Let me begin with the target, Enhancer of rudimentary homolog from Parachela, a small and highly conserved protein. The chain we worked against may be only one domain of it.

Target sequence: MAHTILLLQTTANPASRTYCDYETEDECLEGICRIFELNLRKSMPGEGSITYDIRDLYDFIDRLEDISIMVSQEPKGSPLYLPRGKQFIKEAIYELLLRVRNKQ

The starting binder was a minibinder of 73 residues.

Starting binder sequence: QLLGLEFNRENISEIAKILIDLIEASGLGSAAQRERLIEPIERTVENNADTEEGIEFLKKLVEFFEPLAERAQ

A model of the two together, with the target as the first chain:
Amino acid sequence: MAHTILLLQTTANPASRTYCDYETEDECLEGICRIFELNLRKSMPGEGSITYDIRDLYDFIDRLEDISIMVSQEPKGSPLYLPRGKQFIKEAIYELLLRVRNKQ
Amino acid sequence: QLLGLEFNRENISEIAKILIDLIEASGLGSAAQRERLIEPIERTVENNADTEEGIEFLKKLVEFFEPLAERAQ
Repeated sequence: MAHTILLLQTTANPASRTYCDYETEDECLEGICRIFELNLRKSMPGEGSITYDIRDLYDFIDRLEDISIMVSQEPKGSPLYLPRGKQFIKEAIYELLLRVRNKQ
Repeated sequence: QLLGLEFNRENISEIAKILIDLIEASGLGSAAQRERLIEPIERTVENNADTEEGIEFLKKLVEFFEPLAERAQ
């Protein structure tokens, strides 16, 4: 279990900072996707289904003022949390989306 | 600001106490969410305070929460 902490700042205003935590890295990455999808729905109200290119997600992540996840290293009862930035997150989400699609 | 301080074994406990206060003052998260963030901080101080990884973890949290406390109003 890789407990993962998400730190997010959506705009340059520090008041836009928020955090949450997830039981696993995959759950955190899924959470970021949901944040993107909610943002996309707000920009396209009235559309029933939403489709997007992976590049739309990458652009969303790049437009954030800051985003990082801190992933627990499971070396036993002494958890170390490694910060991961935008590039790591983008690559990890891409891999996650491939795994989800391939399981269907 | 805490980021101007040297993070070392002698002051890491005090830095962590201040960080925990900042997290609680932020107004963000439920009590359970704050505890799930605070526990890793306390474990890091106990077990990894001398490590580059433990210090970087705490620095990242300080960077994130310190400005929030100024805007909690």

In the starting model, the binder laid its second and third helices, and the loop before helix 2, against a face of the target built largely from strands. Binder Phe57, Leu61 and Phe64 covered a greasy patch that included target Ile5, Leu7 and Met70. Binder Leu28, Leu37 and Phe65 gathered around target Tyr19, and binder Arg36 formed a salt bridge with target Asp21. At the far end of helix 2, Pro40 rested on target Tyr81, and Asn48 hydrogen-bonded to target Ser78.

Every structure and every outcome you will hear about was computed; nobody has measured this binding. In each round, the mutations were made on the best design so far, which I'll call the template.

We opened on helix 3 with Lys60 to Arg. The lysine had lain against target Met70. Under this mutation, the interface was predicted to become neither stronger nor weaker, so the template stayed. Arg60 touched target Leu7 and Met70, paired with Asp66 and hydrogen-bonded to Ser68. Those polar contacts probably cost about as much to form as they returned.

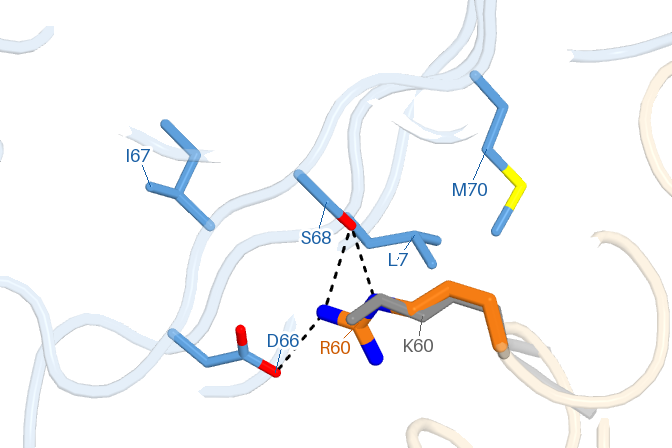
Close-up of Lys60 to Arg, old side chain gray, new one orange and target residues blue, including Leu7, Asp66, Ser68 and Met70. Throughout, dashed lines are the polar contacts of just the one model drawn; the text goes by what most predictions agree on, which may be fewer bonds.

Next came Phe64 to Tyr, also on helix 3. The phenylalanine ring sat among target Leu7, Leu8, Arg17 and Thr18, while its backbone hydrogen-bonded to Arg17. The binder's grip on the target was, by prediction, loosened, and the mutation was dropped. Tyr64 kept the backbone bond but lost Thr18. The likely trouble was a polar hydroxyl added to a ring in largely greasy surroundings.

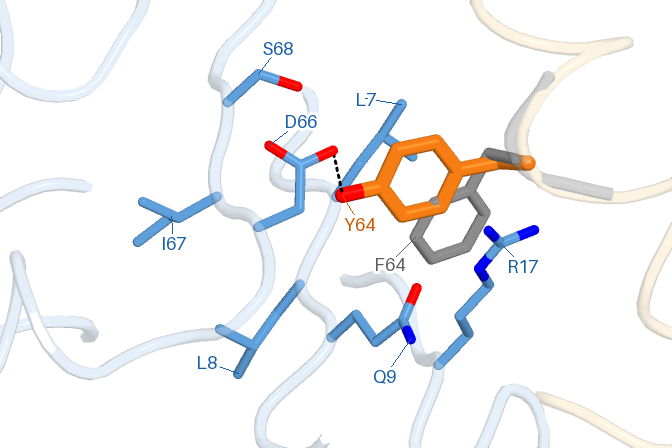
Close-up of Phe64 to Tyr, with target Leu7, Leu8, Arg17 and Ser68 among the residues drawn.

On helix 2 we tried Leu37 to Ala. Leu37 had covered target Ile5 and Tyr19. The mutant was expected to bind the target less avidly than the template, which we kept. Ala37 still met Tyr19 but no longer reached Ile5, although Pro40 now touched it. Leu28 also lost its backbone hydrogen bond to Tyr19. The simplest inference is that alanine was too small to fill the space.

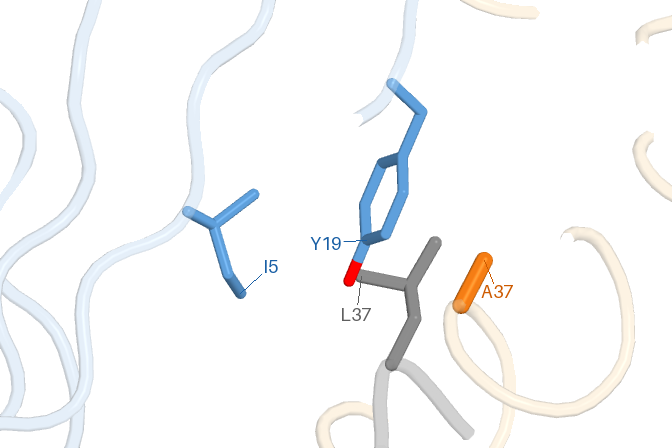
Close-up of Leu37 to Ala, with target Ile5 and Tyr19.

Then Arg34 to Tyr, near the start of helix 2, where the arginine only grazed target Tyr19. Predicted verdict: neutral, and the template stood. Tyr34 grazed Tyr19 just as lightly, while neighboring Gln33 moved onto it. A side chain at the rim probably had little to gain or lose.

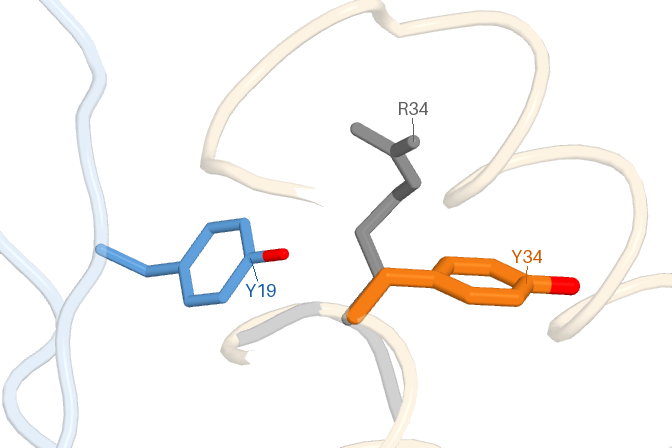
Close-up of Arg34 to Tyr, with target Tyr19.

Pro40 to Gly took us to the middle of helix 2, where the proline rested on target Tyr81. After this mutation, the predicted affinity for the target was lower, and we went back to the template. Gly40 hardly met Tyr81, and Arg36 left Asp21 to pair with target Glu23 instead. Glycine has no side chain to cover Tyr81, which may be reason enough.

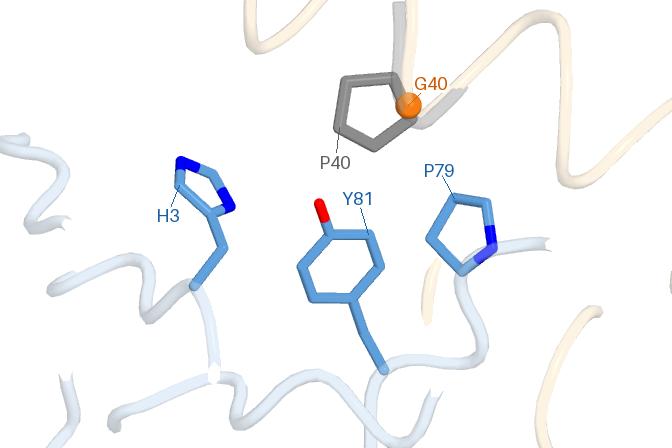
Close-up of Pro40 to Gly, with target His3, Pro79 and Tyr81.

The same position returned in a pair, Pro40 to Asp with Glu56 to Met. Pro40 touched target Tyr81, and Glu56, on helix 3, touched target Pro83. Under these mutations, the interface was predicted to become weaker; neither was kept. Asp40 gained a hydrogen bond to Tyr81 and Met56 held on to Pro83, but Leu37 and Phe57 both came off Ile5. A charge beside greasy residues may have been to blame, though the pair can't be separated.

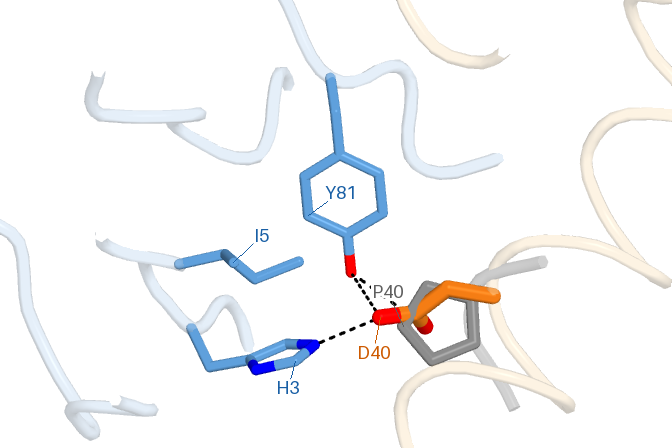
Close-up of Pro40 to Asp, with target His3, Ile5 and Tyr81.

Another pair followed on helix 3, Glu56 to Phe and Phe65 to Val. Glu56 again lay on target Pro83, and Phe65 on target Tyr19. The binder's grip was predicted to be greatly loosened, so the template was unchanged. Phe56 still covered Pro83, but Val65 had no lasting contact with the target. The loss of an aromatic ring from Tyr19 is the likelier cause, but the round didn't isolate it.

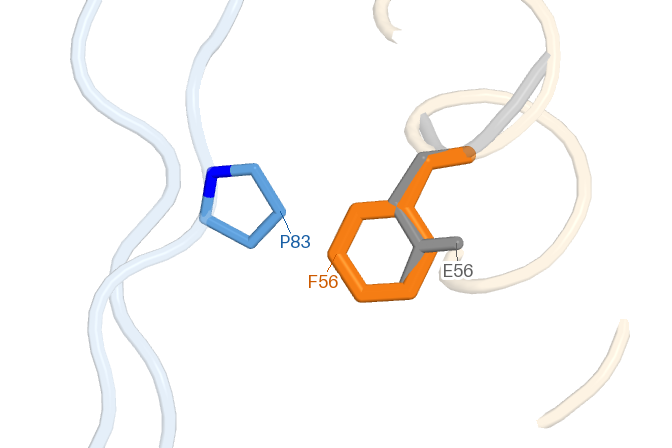
Close-up of Glu56 to Phe, with target Pro83.

We came back to position 40 with Pro40 to Ile, again where the proline met target Tyr81. The mutant was predicted to bind the target more avidly than the template, and it became the new template. Ile40 kept Tyr81, Leu28 reached Arg17, and the backbone of Arg34 hydrogen-bonded to Tyr19. Some contacts vanished too, including those of Leu37 with Ile5 and Glu56 with Pro83, so the tally alone doesn't explain the gain. Isoleucine may simply offer the greasy bulk that glycine and aspartate lack.

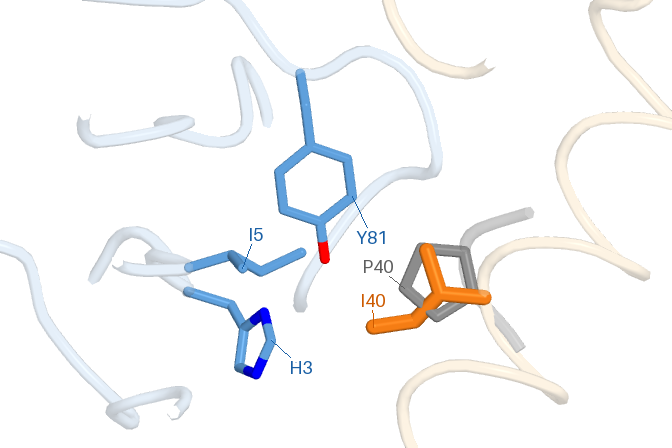
Close-up of Pro40 to Ile, with target His3, Ile5 and Tyr81.

With Ile40 in place, we paired Leu28 to Ala with Glu70 to Arg. Leu28, in the loop before helix 2, touched target Arg17 and Tyr19 and made a backbone hydrogen bond to Tyr19; Glu70, late in helix 3, had no lasting contact. Predicted verdict: gain, and both mutations were carried forward. Ala28 gave up Arg17 but kept Tyr19 and the backbone bond, while Arg70 still touched nothing steadily. Elsewhere, Lys60 met Pro83 and Leu68 met Ala15. Removing a negative charge near a site containing Arg17 may have helped, but the two effects remain tangled.

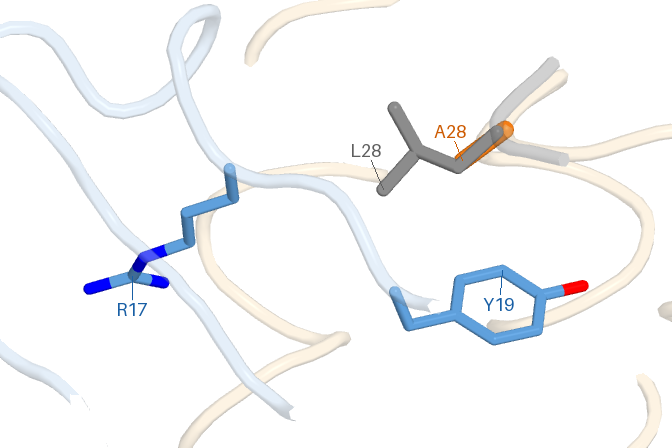
Close-up of Leu28 to Ala, with target Arg17 and Tyr19.

Now Ala28 to Ile together with Phe57 to Gln. Ala28 sat on target Tyr19 with its backbone bonded there, and Phe57 covered target Ile5, Met70 and Tyr81. After these mutations, the predicted affinity was much lower, and both were discarded. Ile28 spread over Arg17, Thr18 and Tyr19, while Gln57 hydrogen-bonded to the backbone of Tyr81 but let go of Ile5. A polar side chain in a greasy pocket is a plausible culprit, though not an isolated one.

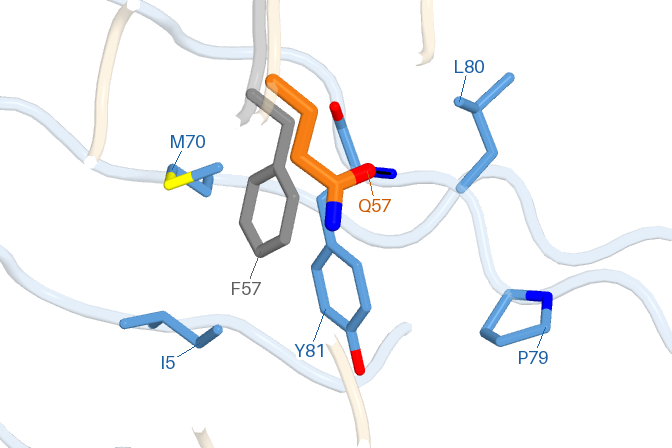
Close-up of Phe57 to Gln, with target Ile5, Met70, Pro79, Leu80 and Tyr81.

Position 28 was then tested alone, with Ala28 to Glu. The alanine had the same two links to target Tyr19. Under this mutation, the interface was predicted to become weaker, and alanine stayed. Glu28 made a hydrogen bond to Thr18 and touched Tyr19, but the backbone bond to Tyr19 was gone. The new bond probably didn't repay the cost of placing a charge there.

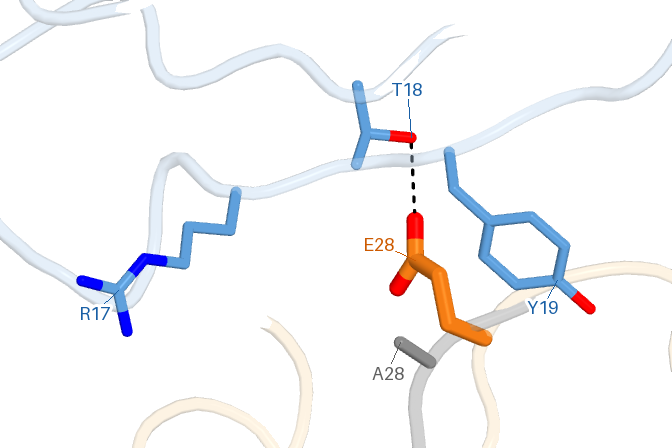
Close-up of Ala28 to Glu, with target Arg17, Thr18 and Tyr19.

Phe57 to Gln came back, this time with Leu61 to Arg one helical turn along. Phe57 covered Ile5, Met70 and Tyr81 on the target, and Leu61 covered Leu7. The binder's grip was again predicted to be greatly loosened, and the template held. The modelling gave no trustworthy placement of this mutant, so there are no new contacts to describe. Two polar replacements in the greasy center would fit that result, without telling us which did more harm.

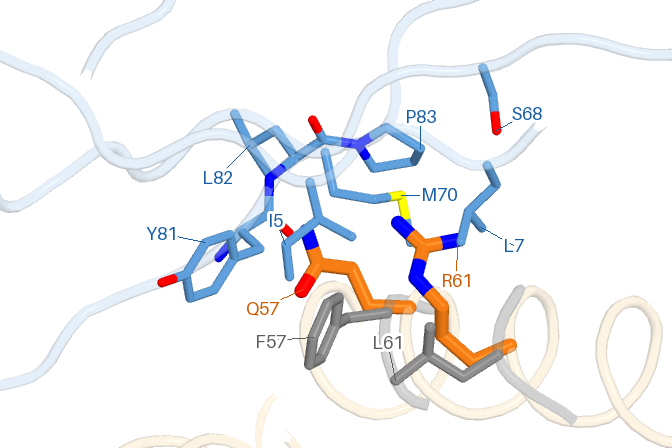
The mutant with Phe57 to Gln and Leu61 to Arg, laid onto the earlier design's pose, near target Ile5, Leu7, Met70 and Tyr81.

Toward the end of helix 3 we made Leu68 to Ser. Leu68 had touched target Ala15 and Arg17. The mutant was predicted to bind the target just as the template did, so nothing was carried forward. Ser68 had no lasting contact, but the backbone of Phe65 now hydrogen-bonded to Arg17, and Arg36 touched Asp21. The leucine's contacts were probably worth little, or were made up for elsewhere.

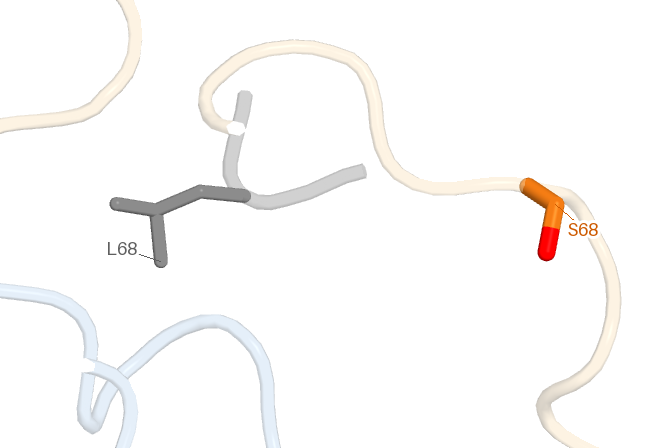
Close-up of Leu68 to Ser, the old binder laid onto the new pose, with no target residue close enough to be drawn.

Phe64 to Met returned us to the ring beside target Leu7, Leu8, Arg17, Thr18 and Tyr19, with its backbone bond to Arg17. Predicted verdict: a large loss, and phenylalanine stayed. Met64 kept Leu7, Arg17 and Thr18 but lost Leu8, Tyr19 and the backbone bond. Methionine is greasy too, so the missing quality may be the flat aromatic ring.

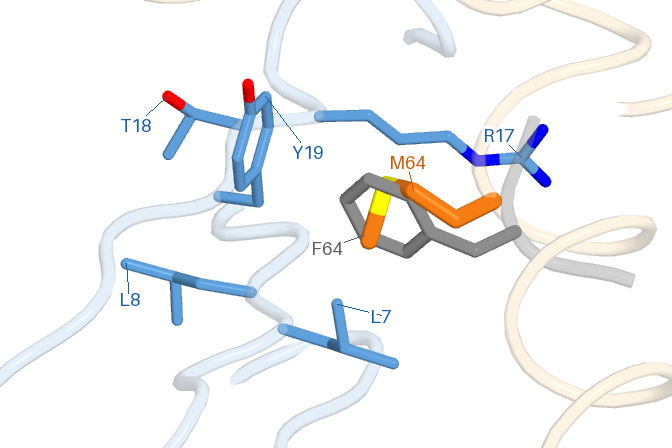
Close-up of Phe64 to Met, with target Leu7, Leu8, Arg17, Thr18 and Tyr19.

In the loop after helix 2 we tried Asn48 to His. The asparagine hydrogen-bonded to target Ser78 and to the backbone of Pro79, and lay against Leu80. After this mutation, the predicted affinity was higher, and His48 joined the template. Its side chain hydrogen-bonded to the backbones of Ser78 and Pro79 and touched Ser78 and Leu80. Histidine is both polar and broader than asparagine, which may suit this mixed spot.

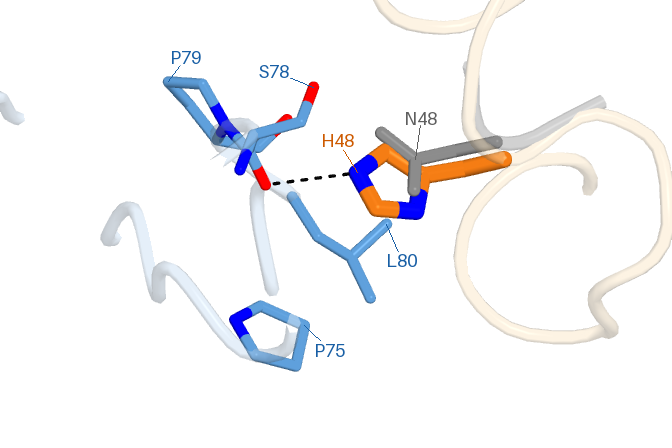
Close-up of Asn48 to His, with target Pro75, Ser78, Pro79 and Leu80.

Ala28 to Phe was paired with Phe65 to Leu, both beside target Tyr19: Ala28 touched it and held its backbone bond, and Phe65 lay against it. Under these mutations, the interface was predicted to become much weaker, so both were rejected. Phe28 still touched Tyr19 but without the backbone bond, and Leu65 had no lasting contact. Around Tyr19, a ring at 28 apparently didn't replace the one at 65, though the shares of blame are unknown.

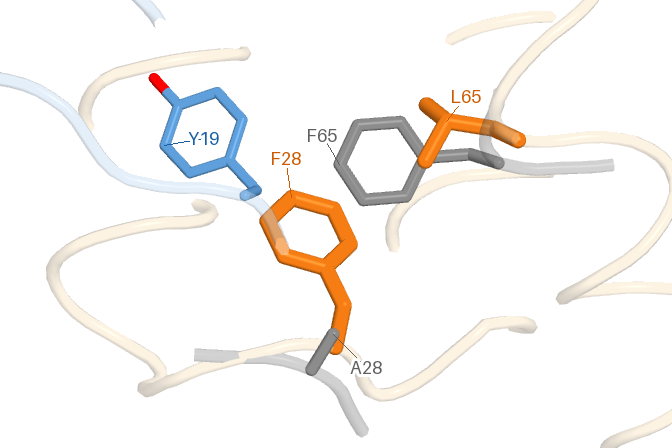
Close-up of Ala28 to Phe and Phe65 to Leu, with target Tyr19.

Then Phe64 to Ser, at the ring that touched target Leu7, Arg17, Thr18 and Tyr19 and made the backbone bond to Arg17. The binder's grip was predicted to be greatly loosened, and the template was kept. Ser64 touched only Leu7 and hydrogen-bonded to Arg17 through its side chain. Serine is small and polar, so it could hardly fill the space of a phenylalanine.

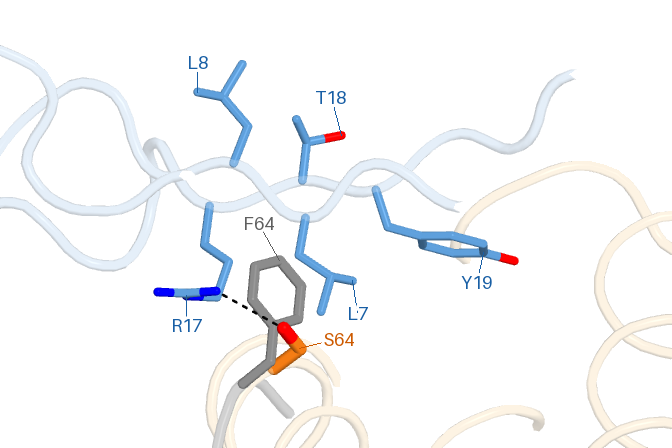
Close-up of Phe64 to Ser, with target Leu7, Leu8, Arg17, Thr18 and Tyr19.

That was the last round. The best design overall was therefore the template carrying Pro40 to Ile, Leu28 to Ala, Glu70 to Arg and Asn48 to His, predicted to bind far better than the start.

Final binder sequence: QLLGLEFNRENISEIAKILIDLIEASGAGSAAQRERLIEIIERTVENHADTEEGIEFLKKLVEFFEPLARRAQ

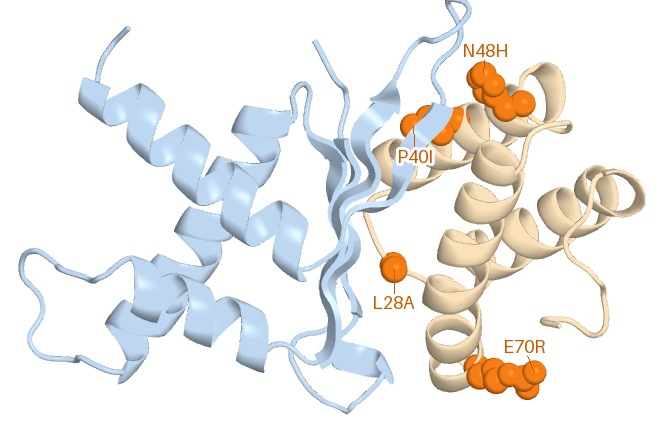
The whole final complex, target pale blue and binder pale orange, with side chains that differ from the start shown as orange spheres.

So what does this target want from a binder? The predictions favor a greasy, aromatic center on helix 3. Position 64 has the clearest case: phenylalanine beat tyrosine, methionine and serine, each tried alone. Phe57 and Leu61 also look worth keeping against Ile5, Leu7, Met70 and Tyr81, and Phe65 against Tyr19, but their replacements were only tested in pairs. On helix 2, the predictions favor leucine over alanine at 37, and isoleucine at 40 facing Tyr81; proline was weaker there, glycine weaker still, and aspartate also fared badly, though in a pair. At 28, a small alanine that keeps its backbone bond to Tyr19 seems a sound choice, and glutamate is best avoided. At 48, a polar ring such as histidine suits the Ser78 to Leu80 stretch. Positions 34, 60 and 68 tolerated the changes tried, so they offer room for other needs. Above all, avoid trading greasy bulk at the center for polar groups: a new hydrogen bond there did not rescue a design in these predictions.